The target is a metal-sulfur cluster assembly factor from an Alphaproteobacteria bacterium.

Target sequence: MTLRDRISALFTSAAPVSPLYEAEGLAGEVLRALGRVIDPELELDIVSLGLVRGLAVQDGVVELRMTLTTPGCPVADQLIGEATEVLEALGYEARLTLELDPPWTPGHISEEGRRRLGAPRG

Starting minibinder: NPHRPIRRYLRITSKGESQEMEIVIEGGEMSYKFINPNEKSPLFKMQKRILPSMIRRFLRRLAQ

Predicted structure:
């Protein structure tokens, strides 16, 4: 069973990843921009993967709480760097908190992410 | 925007412990400091592993 198959089979929850996305304005804009940050192993953006745990925008500052699919994620520095650069390209100061607990689980993946993981690649 | 100092903060948290650092980018130069470091913390060691990559990414952007 591949990682994609394992994840697709284990979903027990609907869409927890974007509670902030329904809020209009700056937070929505930032969250959509973070969709450009792709986890190269799963080929999904960090928003669809449920790696974004919280987002607050105030006074030109974005506070981003995020996690990793594993504590020893080999691309952690890439994801952190890309997320920071996305925020800065929008003109914000980036305050990033990497939360290693509680651990990420496949249940955090959004409905959109589940569909993309179930789609044939080619 | 590139005209003002850019401040980056990275905090790593686990099980009630946290370690934080600040990175400042100004005039094409990058500096950093660790805030209240606990040198024995695994989180501090993780910050130290991440920092060189963040510096490398910044230098790459300057080179195009």
């Amino acid at each position: 069973m591949t990682l994609r198959d394992r994840i697709s089979a284990l979903f027990t929850s609907a869409a927890p990843v974007s509670p902030l996305y329904e809020a209009e304005g700056l937070a929505g804009e930032v969250l959509r921009a973070l969709g450009r940050v792709i986890d190269p192993e799963l080929e999904l953006d960090i928003v669809s993967l449920g790696l974004v745990r919280g987002l607050a925008v105030q006074d030109g500052v974005v506070e981003l709480r995020m996690t990793l699919t594993t504590p020893g994620c080999p691309v952690a520095d890439q994801l952190i760097g890309e997320a920071t650069e996305v925020l800065e390209a929008l003109g914000y100061e980036a305050r990033l908190t990497l939360e290693l607990d509680p651990p990420w689980t496949p249940g955090h993946i959004s409905e959109e992410g589940r569909r993309r993981l179930g789609a044939p690649r080619g | 925007n590139p005209h003002r100092p850019i401040r980056r903060y990275l905090r790593i948290t686990s099980k009630g412990e946290s370690q934080e650092m600040e990175i400042v980018i100004e005039g094409g130069e990058m500096s950093y400091k660790f805030i209240n470091p606990n040198e024995k913390s695994p989180l501090f060691k993780m910050q130290k592993r991440i920092l060189p990559s963040m510096i490398r990414r910044f230098l790459r952007r300057l080179a195009q």

All structures and binding outcomes here are computational predictions, and none has been measured.

## Round 1: Y9E, S53K, R57N

Computationally, the binder carrying Y9E, S53K and R57N binds far less favorably than the starting design, our first parent sequence. The variant has no reliable placement, so we can only read the old contacts. Binder Y9, on the first strand, makes backbone hydrogen bonds with target A94 and L96 and lies against R95. On the binder's helix, S53 hydrogen-bonds to target D77, and in the following loop R57 forms a salt bridge with target E85. Asparagine cannot supply that charge, but any of the three replacements could be responsible.

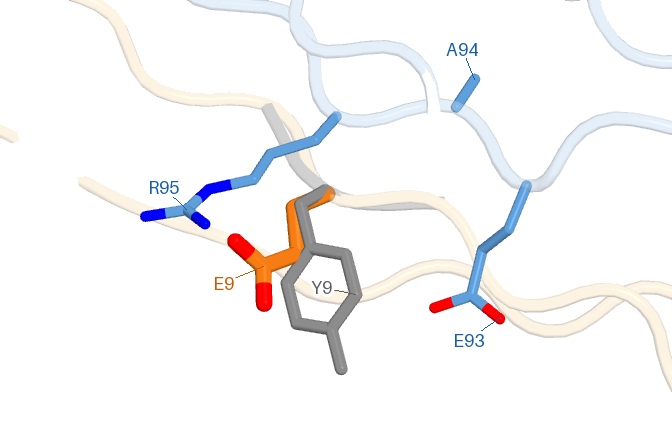
Y9E beside target E93, A94 and R95, with the old side chain gray, the new one orange and target residues blue. Each close-up shows one of several predicted models, with close polar atoms joined by dashes; the text counts only contacts that most of the models share.

## Round 2: K48L

Here's my read on K48L: probably a gain in predicted affinity. Neither lysine nor leucine at this helix position keeps in contact with the target. The changes appear elsewhere, as binder S14 settles against target L100 and binder K15 gains a backbone hydrogen bond to target D101. Leucine may stabilize the helix and help seat the neighboring strand, though that is inference. K48L joins the parent sequence.

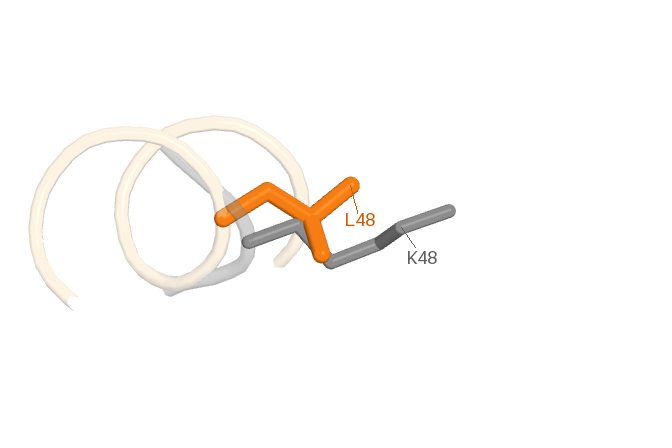
K48L, with no target residue near enough to show.

## Round 3: Y9A, L43V, R49I

Binding with Y9A, L43V and R49I is predicted to worsen sharply. Binder A9 loses the tyrosine's backbone pairing and its contact with target R95, and only grazes L96. On the helix, the faint contacts of binder L43 with target L100 and binder R49 with target D77 disappear. The binder also shifts, bringing its I25 onto target G81 and T84. Alanine can make the same backbone bonds as tyrosine, so their loss probably reflects this displacement. We keep the parent sequence.

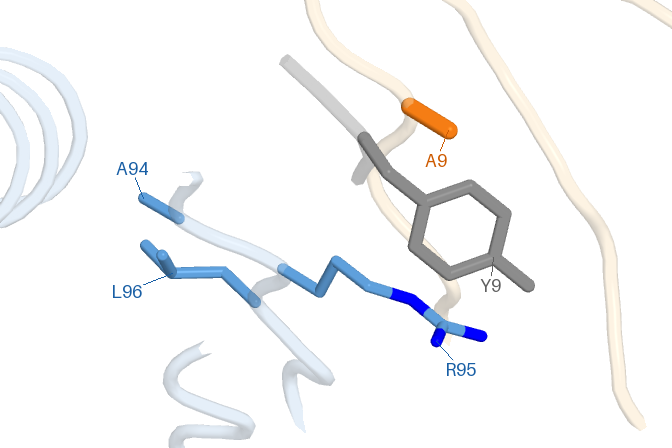
Y9A beside target A94, R95 and L96.

## Round 4: I6L, Y9K, M46F

For I6L, Y9K and M46F, the predicted call is much worse. Binder position 6 brushes target E88 with either side chain. K9 preserves the backbone pairing but puts a positive charge next to target R95. On the binder's helix, M46 reaches both target L98 and L100, whereas the more rigid F46 keeps only L98. The contacts gained in round 2 also go.

Acidic, small and basic residues at position 9 have now all accompanied large losses. I suspect the aromatic ring suits the flat face of target R95, but each variant carries other replacements too.

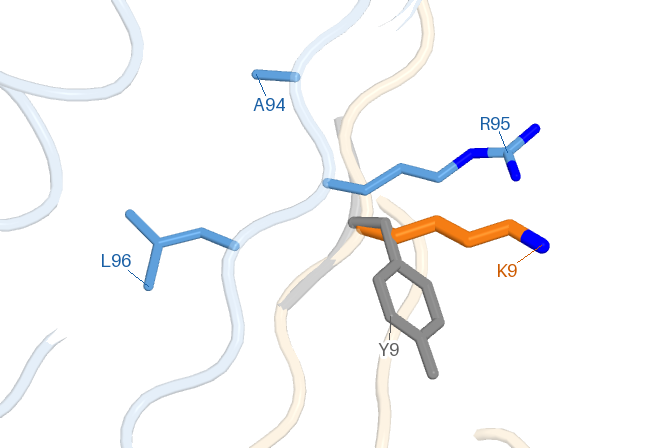
Y9K beside target A94, R95 and L96.

## Round 5: S14G, S53Q, M54Q

Computationally, the binder carrying S14G, S53Q and M54Q binds less favorably than the parent sequence. At the end of the binder's first strand, glycine gives up the serine's hydrogen bond to target D101 and its contact with L100. On the helix, Q53 still rests against target D77, while Q54 trades methionine's nonpolar contact with target I80 for a hydrogen bond to the D77 backbone. The new bond apparently does not offset what is lost.

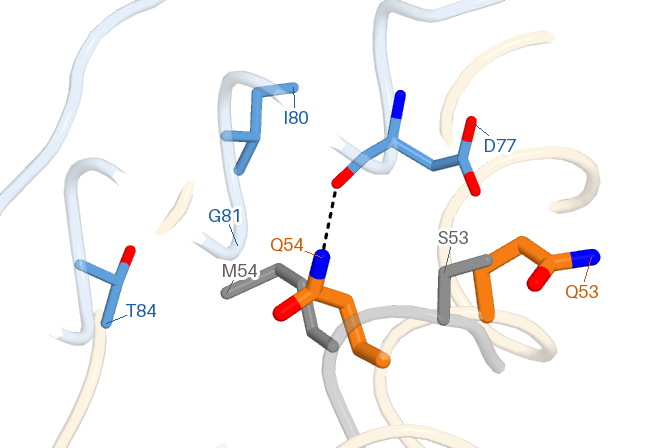
M54Q and S53Q near target D77, I80, G81 and T84.

## Round 6: G28E

Here's my read on G28E: probably no real difference in predicted affinity. This binder loop position has no persistent target contact as glycine or glutamate, so the new charge has no evident partner. Binder L10 picks up target I80, without a clear benefit. The parent sequence keeps its glycine.

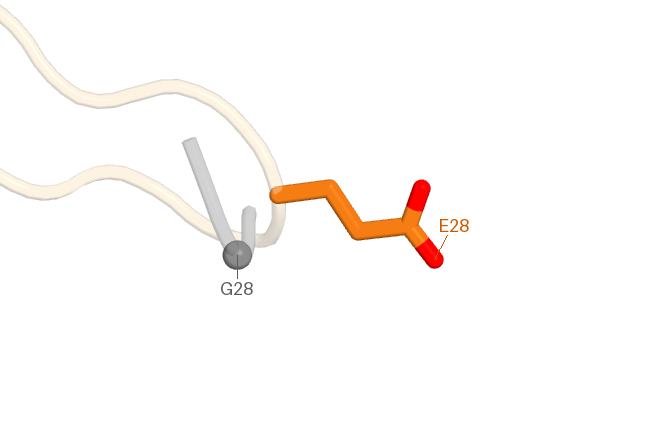
G28E, with no target residue within drawing distance.

## Round 7: R7H, R11W, I50H

Binding with R7H, R11W and I50H is predicted to worsen greatly, and no dependable pose emerges. In the parent sequence, binder R7 lies against target E93, and R11 pairs its backbone with target L96 and L98 while covering T97. Binder I50 reaches from the helix to target D77 and I80. A polar histidine may be a poor match for I80, and a bulky tryptophan may disturb the paired strands, but we cannot separate those effects.

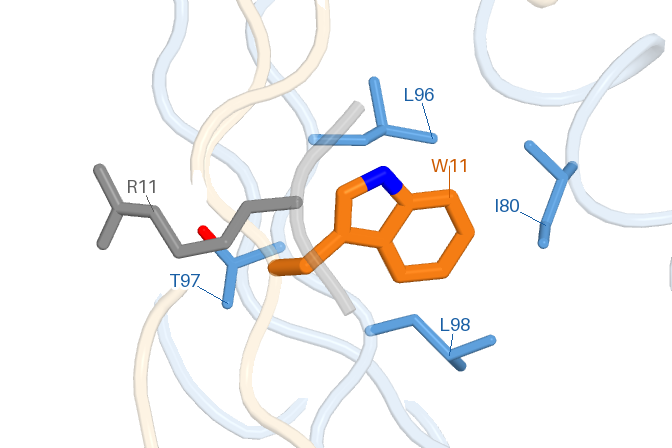
R11W laid onto the parent's pose, near target I80, L96, T97 and L98.

## Round 8: E39P

For E39P, the predicted call is no difference. The position sits in a binder loop and makes no lasting target contact before or after. The loop seems to accept proline's constrained backbone, but there is no gain to carry forward.

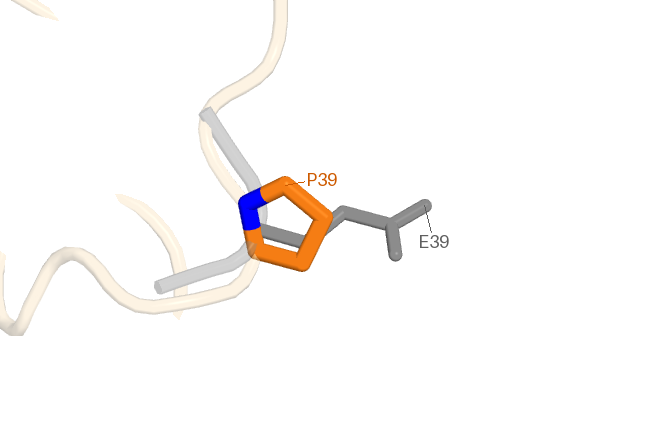
E39P, with no target residue close enough to appear.

## Round 9: L10F, R11W, K15R

Computationally, the binder carrying L10F, R11W and K15R binds far less favorably than the parent sequence, with no trustworthy pose. Binder L10 normally nestles against target L96, next to the backbone pairing made by R11, and binder K15 holds target D101 from the loop beyond. Two adjacent aromatics may crowd the strand. R11W has now appeared in two large losses, which makes it suspect without isolating it.

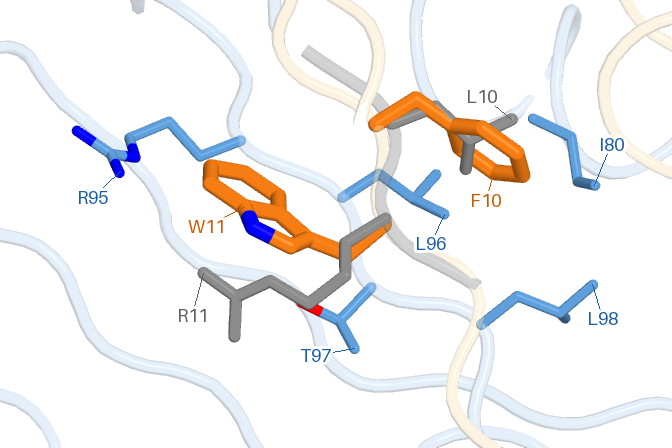
R11W and L10F near target I80, R95, L96, T97 and L98.

## Round 10: Q47A

Here's my read on Q47A: predicted affinity is probably about the same. Alanine suits a helix, and neither it nor the glutamine engages the target steadily. Binder R49 gains a hydrogen bond to the backbone of target C73, and binder R57 touches target G81, yet the outcome holds. The parent sequence is unchanged.

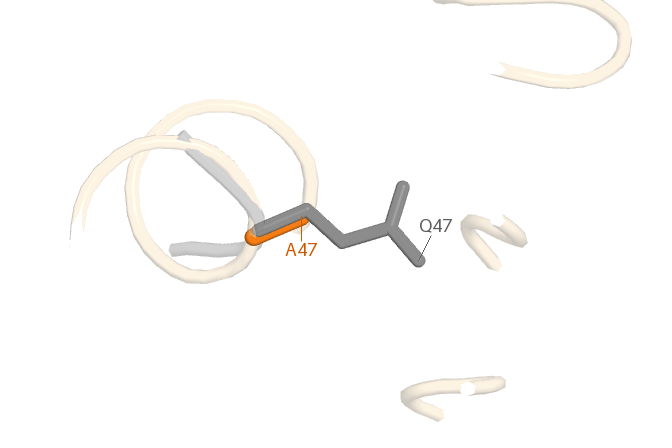
Q47A, with no target residue in range.

## Round 11: L10Q, K15T, I50T

Binding with L10Q, K15T and I50T is predicted to worsen severely, and the variant cannot be placed with confidence. In the parent sequence, binder L10 and I50 meet the nonpolar target residues L96 and I80. Making both more polar plausibly weakens that packing from strand and helix at once. K15T also removes the binder's positive charge beside target D101, so the cause remains shared or uncertain.

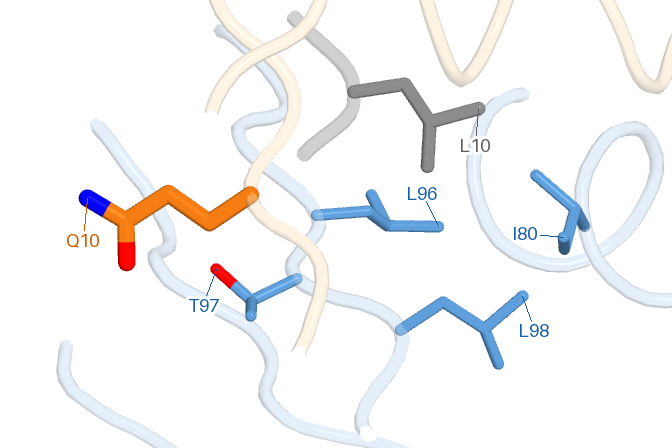
L10Q laid onto the parent's pose, near target I80, L96, T97 and L98.

## Round 12: S14G

For S14G alone, the predicted call is worse. Binder S14 hydrogen-bonds to target D101 and sits against L100, while glycine retains only a glancing contact with D101. Binder R49 again finds the backbone of target C73, but this does not compensate. The serine probably anchors the end of the strand, and glycine's flexibility may add to the cost. This replacement could account for much of the loss in round 5.

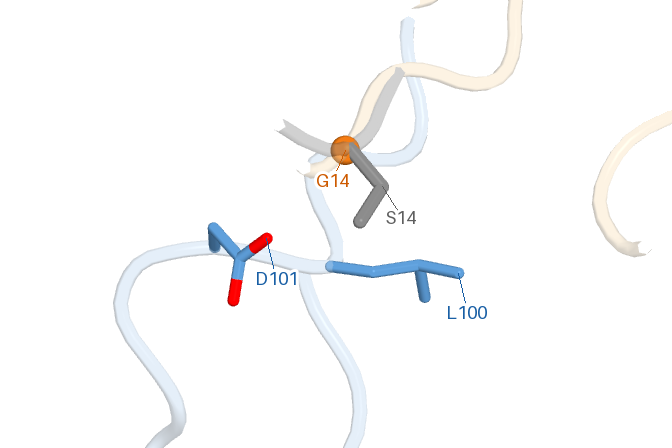
S14G beside target L100 and D101.

## Round 13: R8K, L10I, M46Q

Computationally, the binder carrying R8K, L10I and M46Q binds less favorably than the parent sequence. On the binder's strand, K8 retains arginine's contacts with target T84 and E88, including the salt bridge to E88, while I10 meets target I80 instead of L96. On the helix, Q46 only skims target L68, P71, L98 and L100, where methionine sat firmly on the last two. Weaker nonpolar packing is my preferred explanation, since the salt bridge survives.

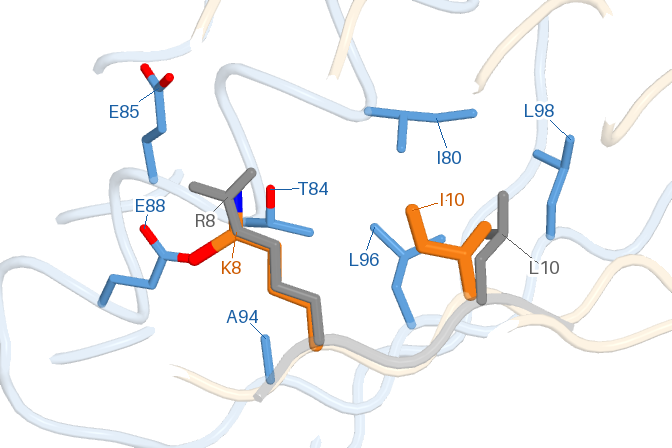
R8K and L10I near target I80, T84, E85, E88, A94, L96 and L98.

## Round 14: L10M, I12N, S14Y

Here's my read on L10M, I12N and S14Y: probably a large loss in predicted affinity. No convincing pose remains. All three lie along one face of the binder's strand, where L10 meets target L96, I12 covers L98 and L100, and S14 bonds to D101. Asparagine would put a polar amide against the target's leucines, and tyrosine may be too large for the serine's place. Either could matter, as could the methionine.

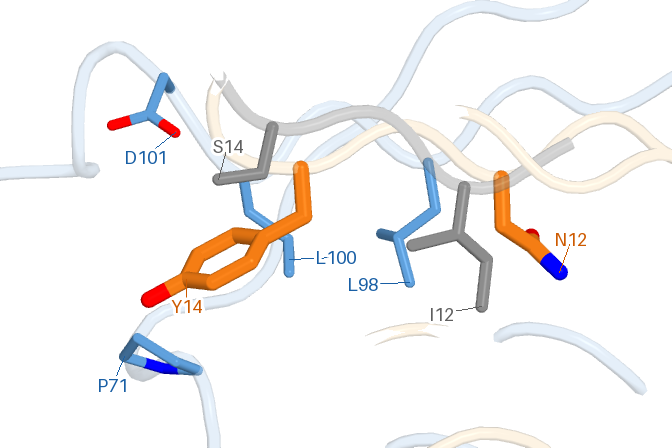
S14Y and I12N laid onto the parent's pose, near target P71, L98, L100 and D101.

## Round 15: R8S, T13V, L48K

Binding with R8S, T13V and L48K is predicted to worsen. Binder S8 hydrogen-bonds to target E88 but loses the salt bridge and the contact with T84. V13, branched like threonine, preserves the backbone bonds to target L98 and L100. L48K undoes the favorable replacement from round 2, still without touching the target, and binder M46 slips off target L100. The reversal and the lost salt bridge are both plausible contributors.

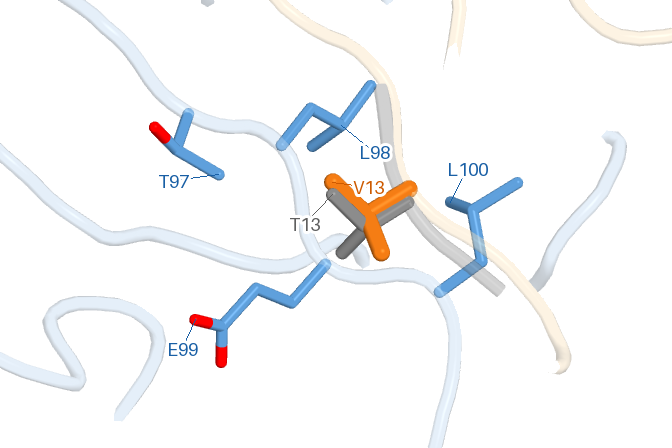
T13V beside target T97, L98, E99 and L100.

## Round 16: G28E, Q47A, L59E

For G28E, Q47A and L59E, the predicted call is much better. None of these binder positions contacts the target steadily, before or after. Instead, binder F58 now lies against target T84 and E85. Glutamate at 59 may prefer solvent and turn the loop so that its aromatic neighbor faces the target. G28E and Q47A were each neutral alone, but L59E was never tested alone, so the gain belongs to the combination. All three are kept.

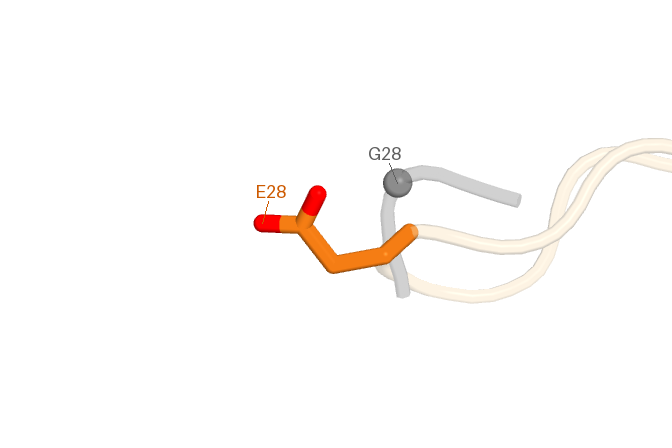
G28E, with no target residue nearby to draw.

## The final design and the target's preferences

The best design carries G28E, Q47A, K48L and L59E. Its modelled interface is confident, and it is predicted to bind far better than the start.

Final sequence: NPHRPIRRYLRITSKGESQEMEIVIEGEEMSYKFINPNEKSPLFKMALRILPSMIRRFERRLAQ

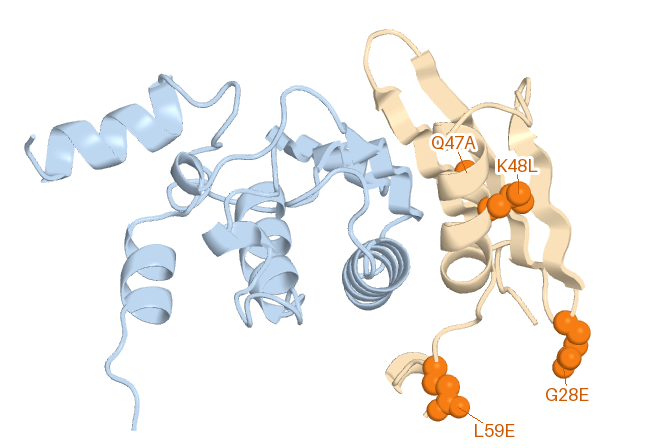
The final complex, with the target pale blue, the binder pale orange and the side chains that differ from the start as orange spheres.

The predictions favor a binder strand whose positions 9, 11 and 13 pair through the backbone with target A94, L96, L98 and L100. Aliphatic binder residues L10, I12, M46, I50 and M54 cover the target's nonpolar patch of I80, L96, L98 and L100. At one end of the strand, a basic residue at 8 meets target E88. At the other, the small polar S14 and the backbone of K15 hold target D101. Binder Y9 lies against target R95, R49 and S53 bond to the target backbone at C73, P74 and D77, and F58 covers target T84, E85 and E88.

The predictions disfavor glycine at 14 and, less certainly because the replacements came in groups, polar residues over the nonpolar patch, loss of the tyrosine at 9, and bulky aromatics at 10, 11, 14 or 46. They favor preserving this contact surface and varying the positions around it, since every retained replacement lies outside direct contact with the target.